# Mutating an antibody Fv against a MoaD/ThiS family protein

The target is a MoaD/ThiS family protein from Myxococcia. Its site combines largely hydrophobic strands and loops, a few charged helix residues and the C-terminal tail.

Target sequence: MKIKVRLFGAFRNYGNGSLLEVELDPGATVAALREALRVHVKEPRLLSDSAFADETAVLIDAQVLRDGTTVAVLPPVCGG

Starting Fv: VH: EVQLVQSGAEVKKPGESLNISCKASGYSFTSSWIAWVRQLPGKGLEWMGIIYPGDSATRYSPSFQGQVTISADKSISTAYLQWRSLKASDSAVYYCARFEMRLLEIDLWGRGTLVTVSS VL: QSVLTQPPSVSGAPGQRVTISCAGSSSNPGAIILFYWYQQLPGTAPKLLIYGNIQRDSGVPDRFSGSKSGTSASLAITGLQAEDEADYYCQSVEYYDDLDMVFGTGTKVTVL

Folding the sequences together gives this model.
């Protein structure tokens, strides 16, 4: 299952540009996406306090993701 | 029990200083943001600023930048809103609130502190 | 968004539907804009109703629903009850390079 992740704030400093593709197991949740993004950041707290949103809503960690979904990751505002 | 306990009502004169407090209990004070929200008499809500008590990072609404000071003392799990010199136009109810960054929401409100500034 | 405009008041009879608009201005291209709704009963602190455009907070009746269209939002209350008489505030959270939060002007709901 492929998820497109729009990068905002400090996350743009760790990735190539503003968009990242992440492969997850079918039926994975936002919590799994949060964990998968850890390899793309140096500070674990940045991710743990980040919000996730799609075009329609803010997403809770238990939210099941669908293949091909685009999700924004919104880090806490810390000197960005 | 998870709560924010605000200091009591204040009656002040213009030009006086004031420090009102917001004590958190039942959760990790240093791991959540605290917002301050003003409500003028008969008016709507206005966010004033937010603080992350873990490192004291603060962000003010442009309307309140330089007008108040937001701070925290993590040794006593308390956030503060401070004025150097009160004006009559500062008469309002002031709420502290926990801002949950994961959902970008205010999920816990204090009961408010009524501040009355009059001659 | 610098101002979110709400109607000053709306009213309805018990059982009716009322809708509260929340009109925002244009935002930065590519920004994430999320809307939240709060209920403030007389003499009390605000209480969260709707988070992240459409989600009801725990314990909020399903007769409250939120929606978003571009830079604007709407709260609908169906099956209006006397206990719904309160002030209602929308709030936007705009995320571009920074987090920007603005409360709406507020709407008094009167139950006739």
């Amino acid at each position: 299952m492929k998820i497109k992740v729009r990068l905002f704030g400090a996350f743009r400093n760790y990735g190539n540009g503003s968009l990242l593709e992440v492969e997850l197991d079918p039926g994975a949740t936002v919590a799994a996406l949060r964990e998968a993004l850890r390899v793309h950041v140096k500070e674990p707290r940045l991710l743990s306090d980040s919000a996730f949103a799609d075009e329609t809503a803010v997403l809770i960690d238990a939210q099941v993701l669908r293949d091909g979904t685009t999700v924004a990751v919104l880090p806490p505002v810390c000197g960005g | 029990e998870v709560q924010l306990v605000q200091s009591g009502a204040e009656v002040k004169k213009p030009g006086e200083s004031l420090n009102i407090s917001c004590k958190a209990s039942g959760y990790s004070f240093t791991s959540s943001w605290i917002a301050w929200v003003r409500q003028l008499p008969g008016k709507g809500l206005e966010w004033m600023g937010i603080i992350y008590p873990g490192d004291s990072a603060t962000r003010y609404s442009p309307s309140f930048q330089g007008q108040v000071t937001i701070s925290a003392d993590k040794s006593i799990s308390t956030a503060y809103l401070q004025w150097r010199s009160l004006k009559a136009s500062d008469s309002a109810v002031y709420y502290c609130a926990r801002f949950e960054m994961r959902l970008l929401e205010i999920d816990l409100w204090g009961r408010g502190t009524l501040v009355t500034v009059s001659s | 968004q610098s101002v979110l405009t709400q109607p000053p008041s709306v009213s309805g009879a018990p059982g009716q539907r009322v809708t509260i608009s929340c009109a925002g201005s244009s935002s930065n291209p590519g920004a994430i804009i999320l809307f939240y709704w709060y209920q403030q009963l007389p003499g009390t602190a605000p209480k969260l109703l709707i988070y992240g455009n459409i989600q009801r907070d725990s314990g909020v009746p399903d007769r409250f629903s939120g929606s978003k269209s571009g830079t604007s939002a709407s709260l609908a209350i169906t099956g209006l009850q006397a206990e719904d008489e309160a002030d209602y505030y929308c709030q936007s959270v705009e995320y571009y390079d920074d987090l920007d939060m603005v409360f709406g002007t507020g709407t008094k709901v009167t139950v006739l």

Every structure and change in binding described here is computed, not measured. Numbering is sequential along each chain, and the parent is the best design so far.

## Round 1

Heavy-chain Leu103His with light-chain Gly52Leu, Tyr95Ser and Asp98Thr is strongly disfavored by the calculation. In the parent, light-chain Gly52 and Tyr95 hydrogen-bond to the target backbone at Val58 and Pro75, respectively, while heavy-chain Leu103 covers target Val58 and Ile60. The mutant cannot be placed reliably, so damage to these contacts is only an inference.

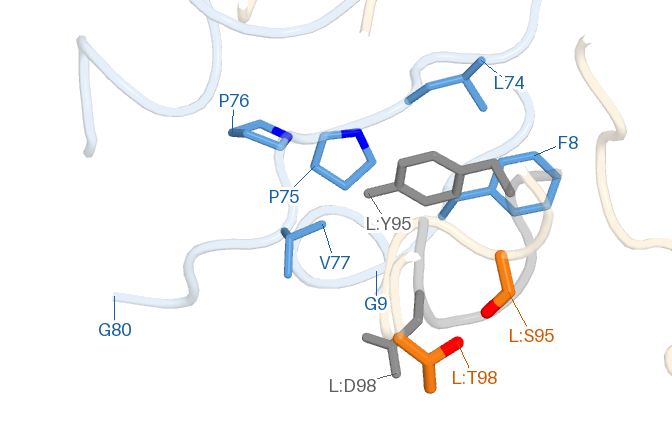
Light-chain Tyr95Ser and Asp98Thr, with old side chains gray and new ones orange, near target Phe8, Leu74 and Val77 in blue. In every panel, a dashed line is a polar contact in that particular model; the text follows the consensus of the predictions, so the two can differ.

## Round 2

The calculation disfavors heavy-chain Arg102Trp with light-chain Asn53Ser and Tyr96His. Tryptophan still meets target Asp49 but loses arginine's salt bridge to Asp61 and hydrogen bond to the Ser48 backbone. Neighboring heavy-chain Leu103 also loses its packing, so the cost may be both polar and hydrophobic.

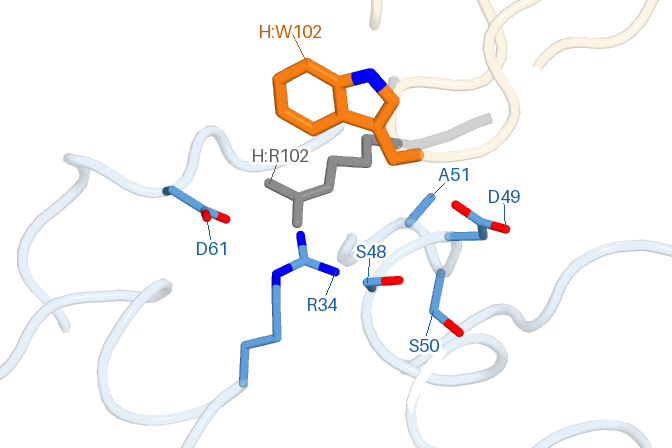
Heavy-chain Arg102Trp near target Ser48, Asp49 and Asp61.

## Round 3

Heavy-chain Met101Trp alone is favored and gives the new parent. Methionine touches target Asp49 and Pro76, whereas tryptophan spreads across Ser50, Pro75, Pro76 and Val77 and hydrogen-bonds to the Leu74 backbone. The indole probably suits this patch because it offers prolines a flat face while also donating a hydrogen bond.

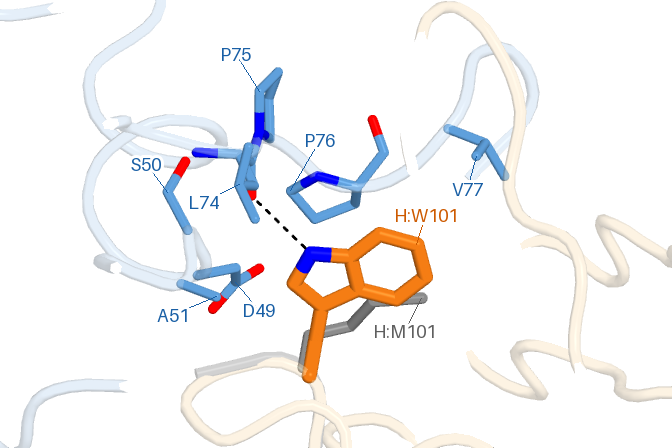
Heavy-chain Met101Trp beside target Leu74, Pro75 and Pro76.

## Round 4

Together, light-chain Gln55Phe, Tyr95Thr and Asp98Glu are heavily disfavored. Phenylalanine gains packing against target Val58, but threonine only grazes Phe8 and Leu74 and lacks tyrosine's bond to Pro75. That shorter reach is the likeliest cause.

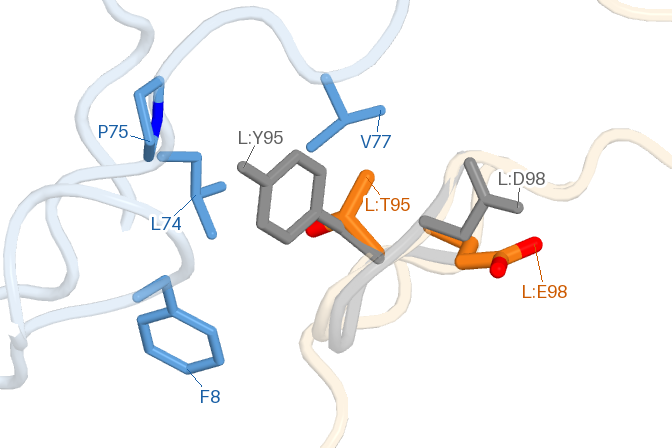
Light-chain Tyr95Thr and Asp98Glu near target Phe8, Pro75 and Val77.

## Round 5

Light-chain Leu34Glu, Tyr51Thr, Ile54Met and Asp97Thr are disfavored as a set. Light-chain positions 51 and 54 let go of target Val58 and Ala57, and position 97 loses its salt bridge to Arg12. The new glutamate lies against that same nonpolar pair, probably a poor setting for a charge.

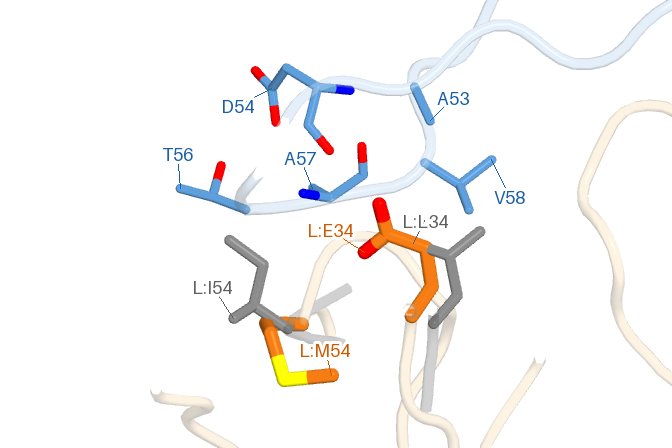
Light-chain Leu34Glu and Ile54Met around target Ala57 and Val58.

## Round 6

Combining heavy-chain Leu103Met with light-chain Gly52Leu, Gln55Ala and Leu99Trp is sharply disfavored. No dependable complex emerges, as in round 1, which shares Gly52Leu. A side chain there may obstruct backbone pairing with target Val58, although both rounds also replace heavy-chain Leu103.

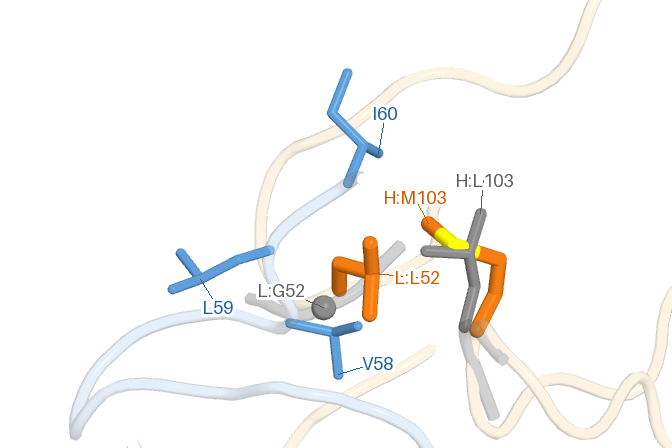
Heavy-chain Leu103Met and light-chain Gly52Leu near target Val58 and Ile60.

## Round 7

Light-chain Gly30Arg, Ile32Met, Asn53Asp and Tyr95Pro are disfavored by a wide margin. Hydrogen bonds to target Arg6, Thr56 and Pro75 disappear, and neither methionine nor proline keeps its predecessor's contact with Phe8. The losses are too widespread to blame on one mutation.

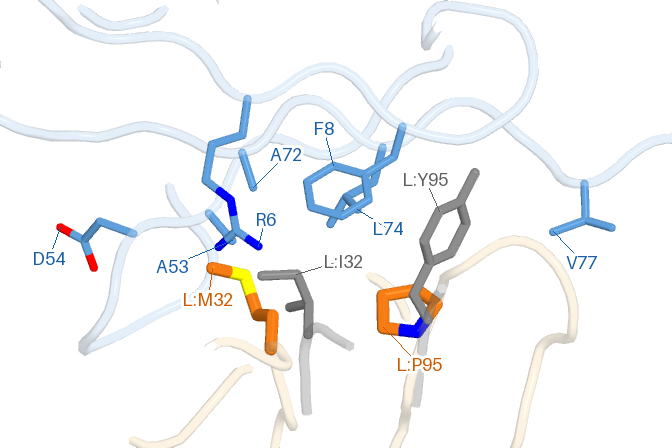
Light-chain Ile32Met and Tyr95Pro near target Phe8, Ala72 and Leu74.

## Round 8

On its own, heavy-chain Trp101Leu is disfavored. Leucine settles against target Asp49, giving up the prolines and the Leu74 backbone bond. Since methionine also trails tryptophan, hydrophobicity alone seems insufficient here.

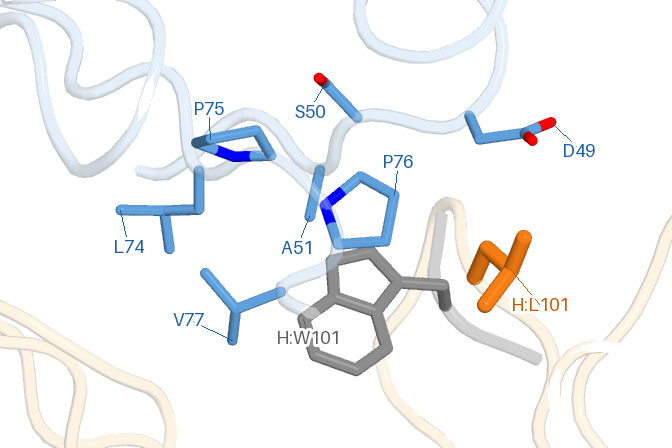
Heavy-chain Trp101Leu with target Asp49, Pro75 and Pro76.

## Round 9

The calculation is essentially indifferent to light-chain Asn53Ile, so the parent stays. Isoleucine retains packing against target Thr56 without asparagine's hydrogen bond to its backbone. Either that bond adds little or nonpolar contact makes up for it.

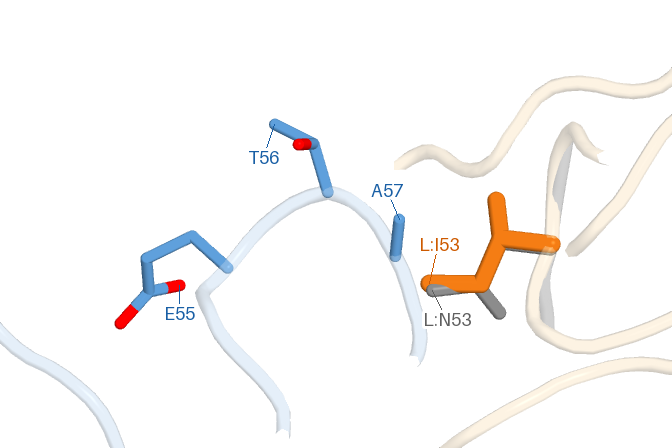
Light-chain Asn53Ile beside target Thr56.

## Round 10

Heavy-chain Trp101Met plus light-chain Asp97Ser and Met101Leu is disfavored. The restored methionine keeps only target Pro76, and serine drops the Arg12 salt bridge. Light-chain position 101 has no stable target contact either way. The reversion probably costs something, given round 3, and the lost charge may add to it.

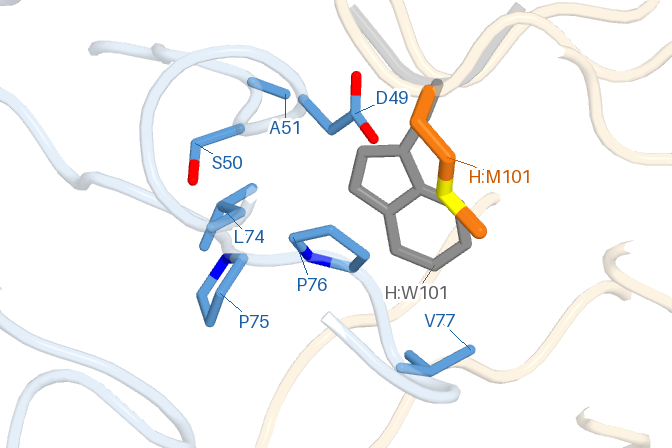
Heavy-chain Trp101Met near target Ser50, Pro75 and Pro76.

## Round 11

Light-chain Ile32Val, Gln55His and Asp100Leu are favored, and all are carried forward. Where glutamine only brushes the target, histidine hydrogen-bonds to the Val58 backbone and touches Ile60. Valine keeps target Phe8 and Leu74 but releases Ala72, while light-chain position 100 makes no lasting contact. Histidine is a plausible contributor, though its effect is not isolated.

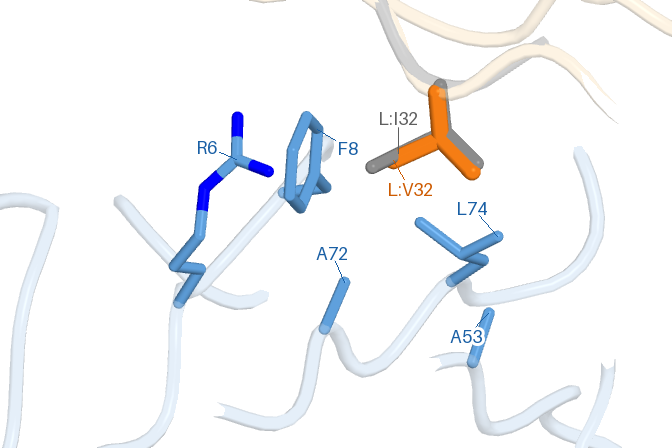
Light-chain Ile32Val with target Phe8, Ala72 and Leu74.

## Round 12

Against this new parent, light-chain Tyr51Gln, Asp98Asn and Leu99Tyr are disfavored. The incoming tyrosine gains contact with target Val77, but glutamine scarcely reaches Val58, which heavy-chain Leu103 also releases. Uncovering that valine may outweigh the gain at the tail.

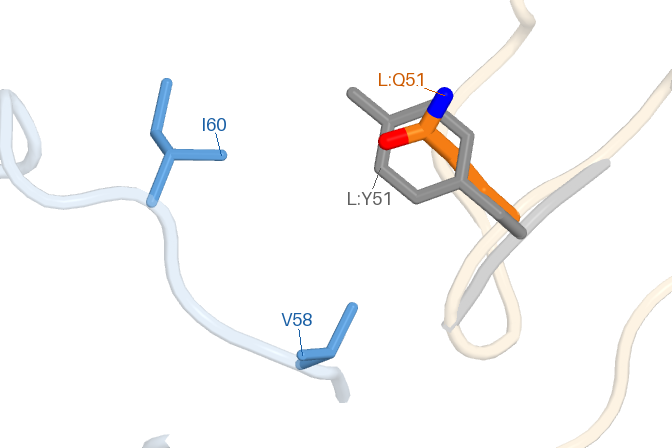
Light-chain Tyr51Gln near target Val58 and Ile60.

## Round 13

Heavy-chain Tyr52Phe with light-chain Tyr51Asp and Tyr95Asn is strongly disfavored. Both light-chain positions lose their target contacts, and light-chain Gly52 no longer pairs with target Val58. The heavy-chain tyrosine is peripheral, so removing the light-chain rings from hydrophobic surfaces probably matters more.

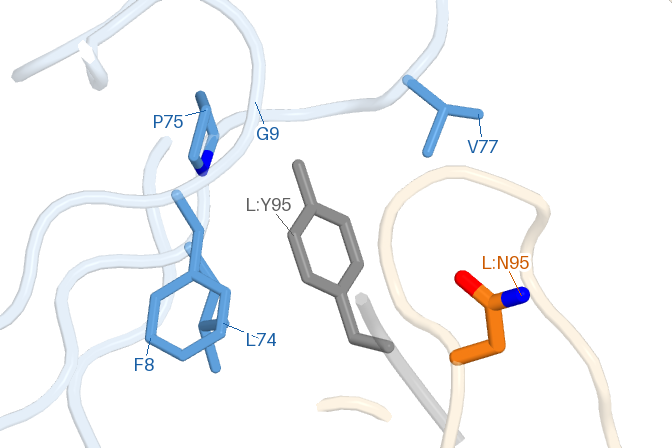
Light-chain Tyr95Asn near target Phe8, Leu74 and Pro75.

## Round 14

Heavy-chain Gly54Asp and Ala57Val with light-chain Asp57Glu and Tyr96Asp are favored, and all enter the parent. Valine rests against target Val77, Cys78 and Gly79, where alanine only skims Gly79. Light-chain Asp96 trades a faint contact with target Phe8 for a salt bridge to Arg12, joining light-chain Asp97. The other two mutations make no persistent contact, so tail packing and charge pairing are the likely contributors.

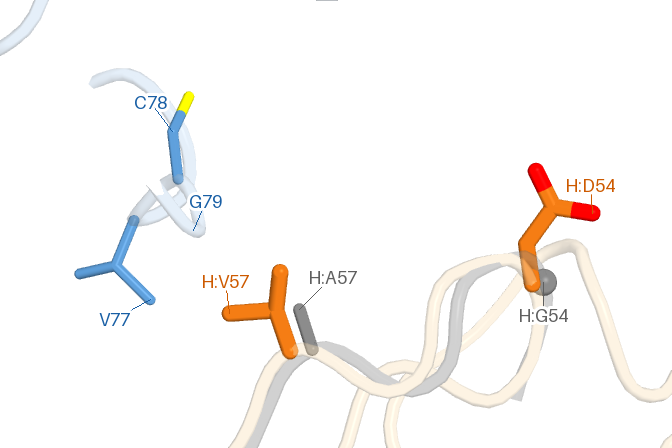
Heavy-chain Ala57Val and Gly54Asp with target Val77, Cys78 and Gly79.

## Round 15

Light-chain His55Tyr comes out about even and is not kept. Tyrosine preserves the bond to the target Val58 backbone, adds packing against Ala57 and Val58, and hydrogen-bonds to Gln63. The contacts do not explain why this brings no gain.

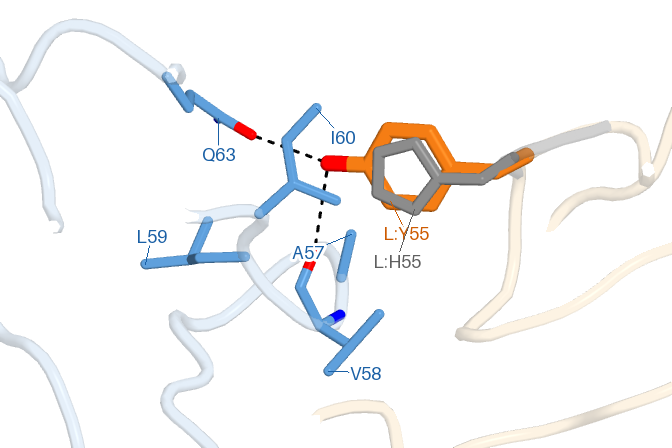
Light-chain His55Tyr near target Ala57, Val58 and Gln63.

## Round 16

Heavy-chain Trp33Tyr and Arg102Asn with light-chain Asp96Arg are disfavored. Tyrosine exchanges packing against target Pro76 and Val77 for a bond to the Cys78 backbone. The salt bridges to target Asp61 and Arg12 made by the other two positions vanish, and a new backbone bond to Asp49 apparently cannot compensate.

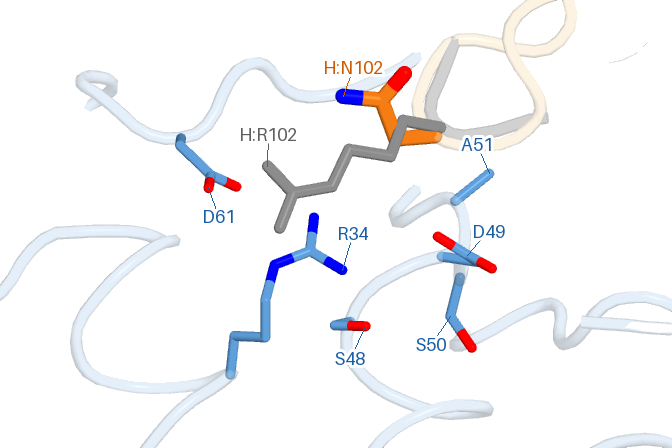
Heavy-chain Arg102Asn near target Asp49 and Asp61.

## What this target wants

The best design comes from round 14, and its predicted binding is far better than the starting Fv's. It carries heavy-chain Gly54Asp, Ala57Val and Met101Trp, plus light-chain Ile32Val, Gln55His, Asp57Glu, Tyr96Asp and Asp100Leu.

Final Fv: VH: EVQLVQSGAEVKKPGESLNISCKASGYSFTSSWIAWVRQLPGKGLEWMGIIYPDDSVTRYSPSFQGQVTISADKSISTAYLQWRSLKASDSAVYYCARFEWRLLEIDLWGRGTLVTVSS VL: QSVLTQPPSVSGAPGQRVTISCAGSSSNPGAVILFYWYQQLPGTAPKLLIYGNIHRESGVPDRFSGSKSGTSASLAITGLQAEDEADYYCQSVEYDDDLLMVFGTGTKVTVL

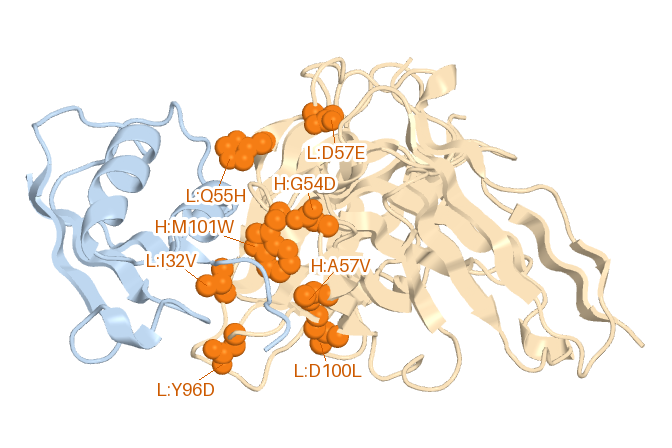
The final complex, with the target pale blue, the binder pale orange and mutated side chains as orange spheres.

The predictions favor aromatics that both pack and hydrogen-bond along the target's Leu74 to Val77 stretch. Heavy-chain Trp101 has the cleanest evidence, from single mutations. Light-chain Tyr95 is replaced only in combinations, but every one is strongly disfavored.

Around target Val58, the favored arrangement is light-chain Gly52 for backbone pairing, with hydrophobic cover from light-chain Tyr51 and heavy-chain Leu103. Grouped mutations also support heavy-chain Arg102 opposite target Asp61, light-chain Asp96 and Asp97 opposite target Arg12, and nonpolar heavy-chain Trp33 and Val57 along the tail.

Light-chain position 53 tolerates isoleucine and position 55 tyrosine, without predicted gain. The calculations argue against shrinking the central aromatics, crowding the glycine, placing charges on hydrophobic patches or giving up the salt bridges.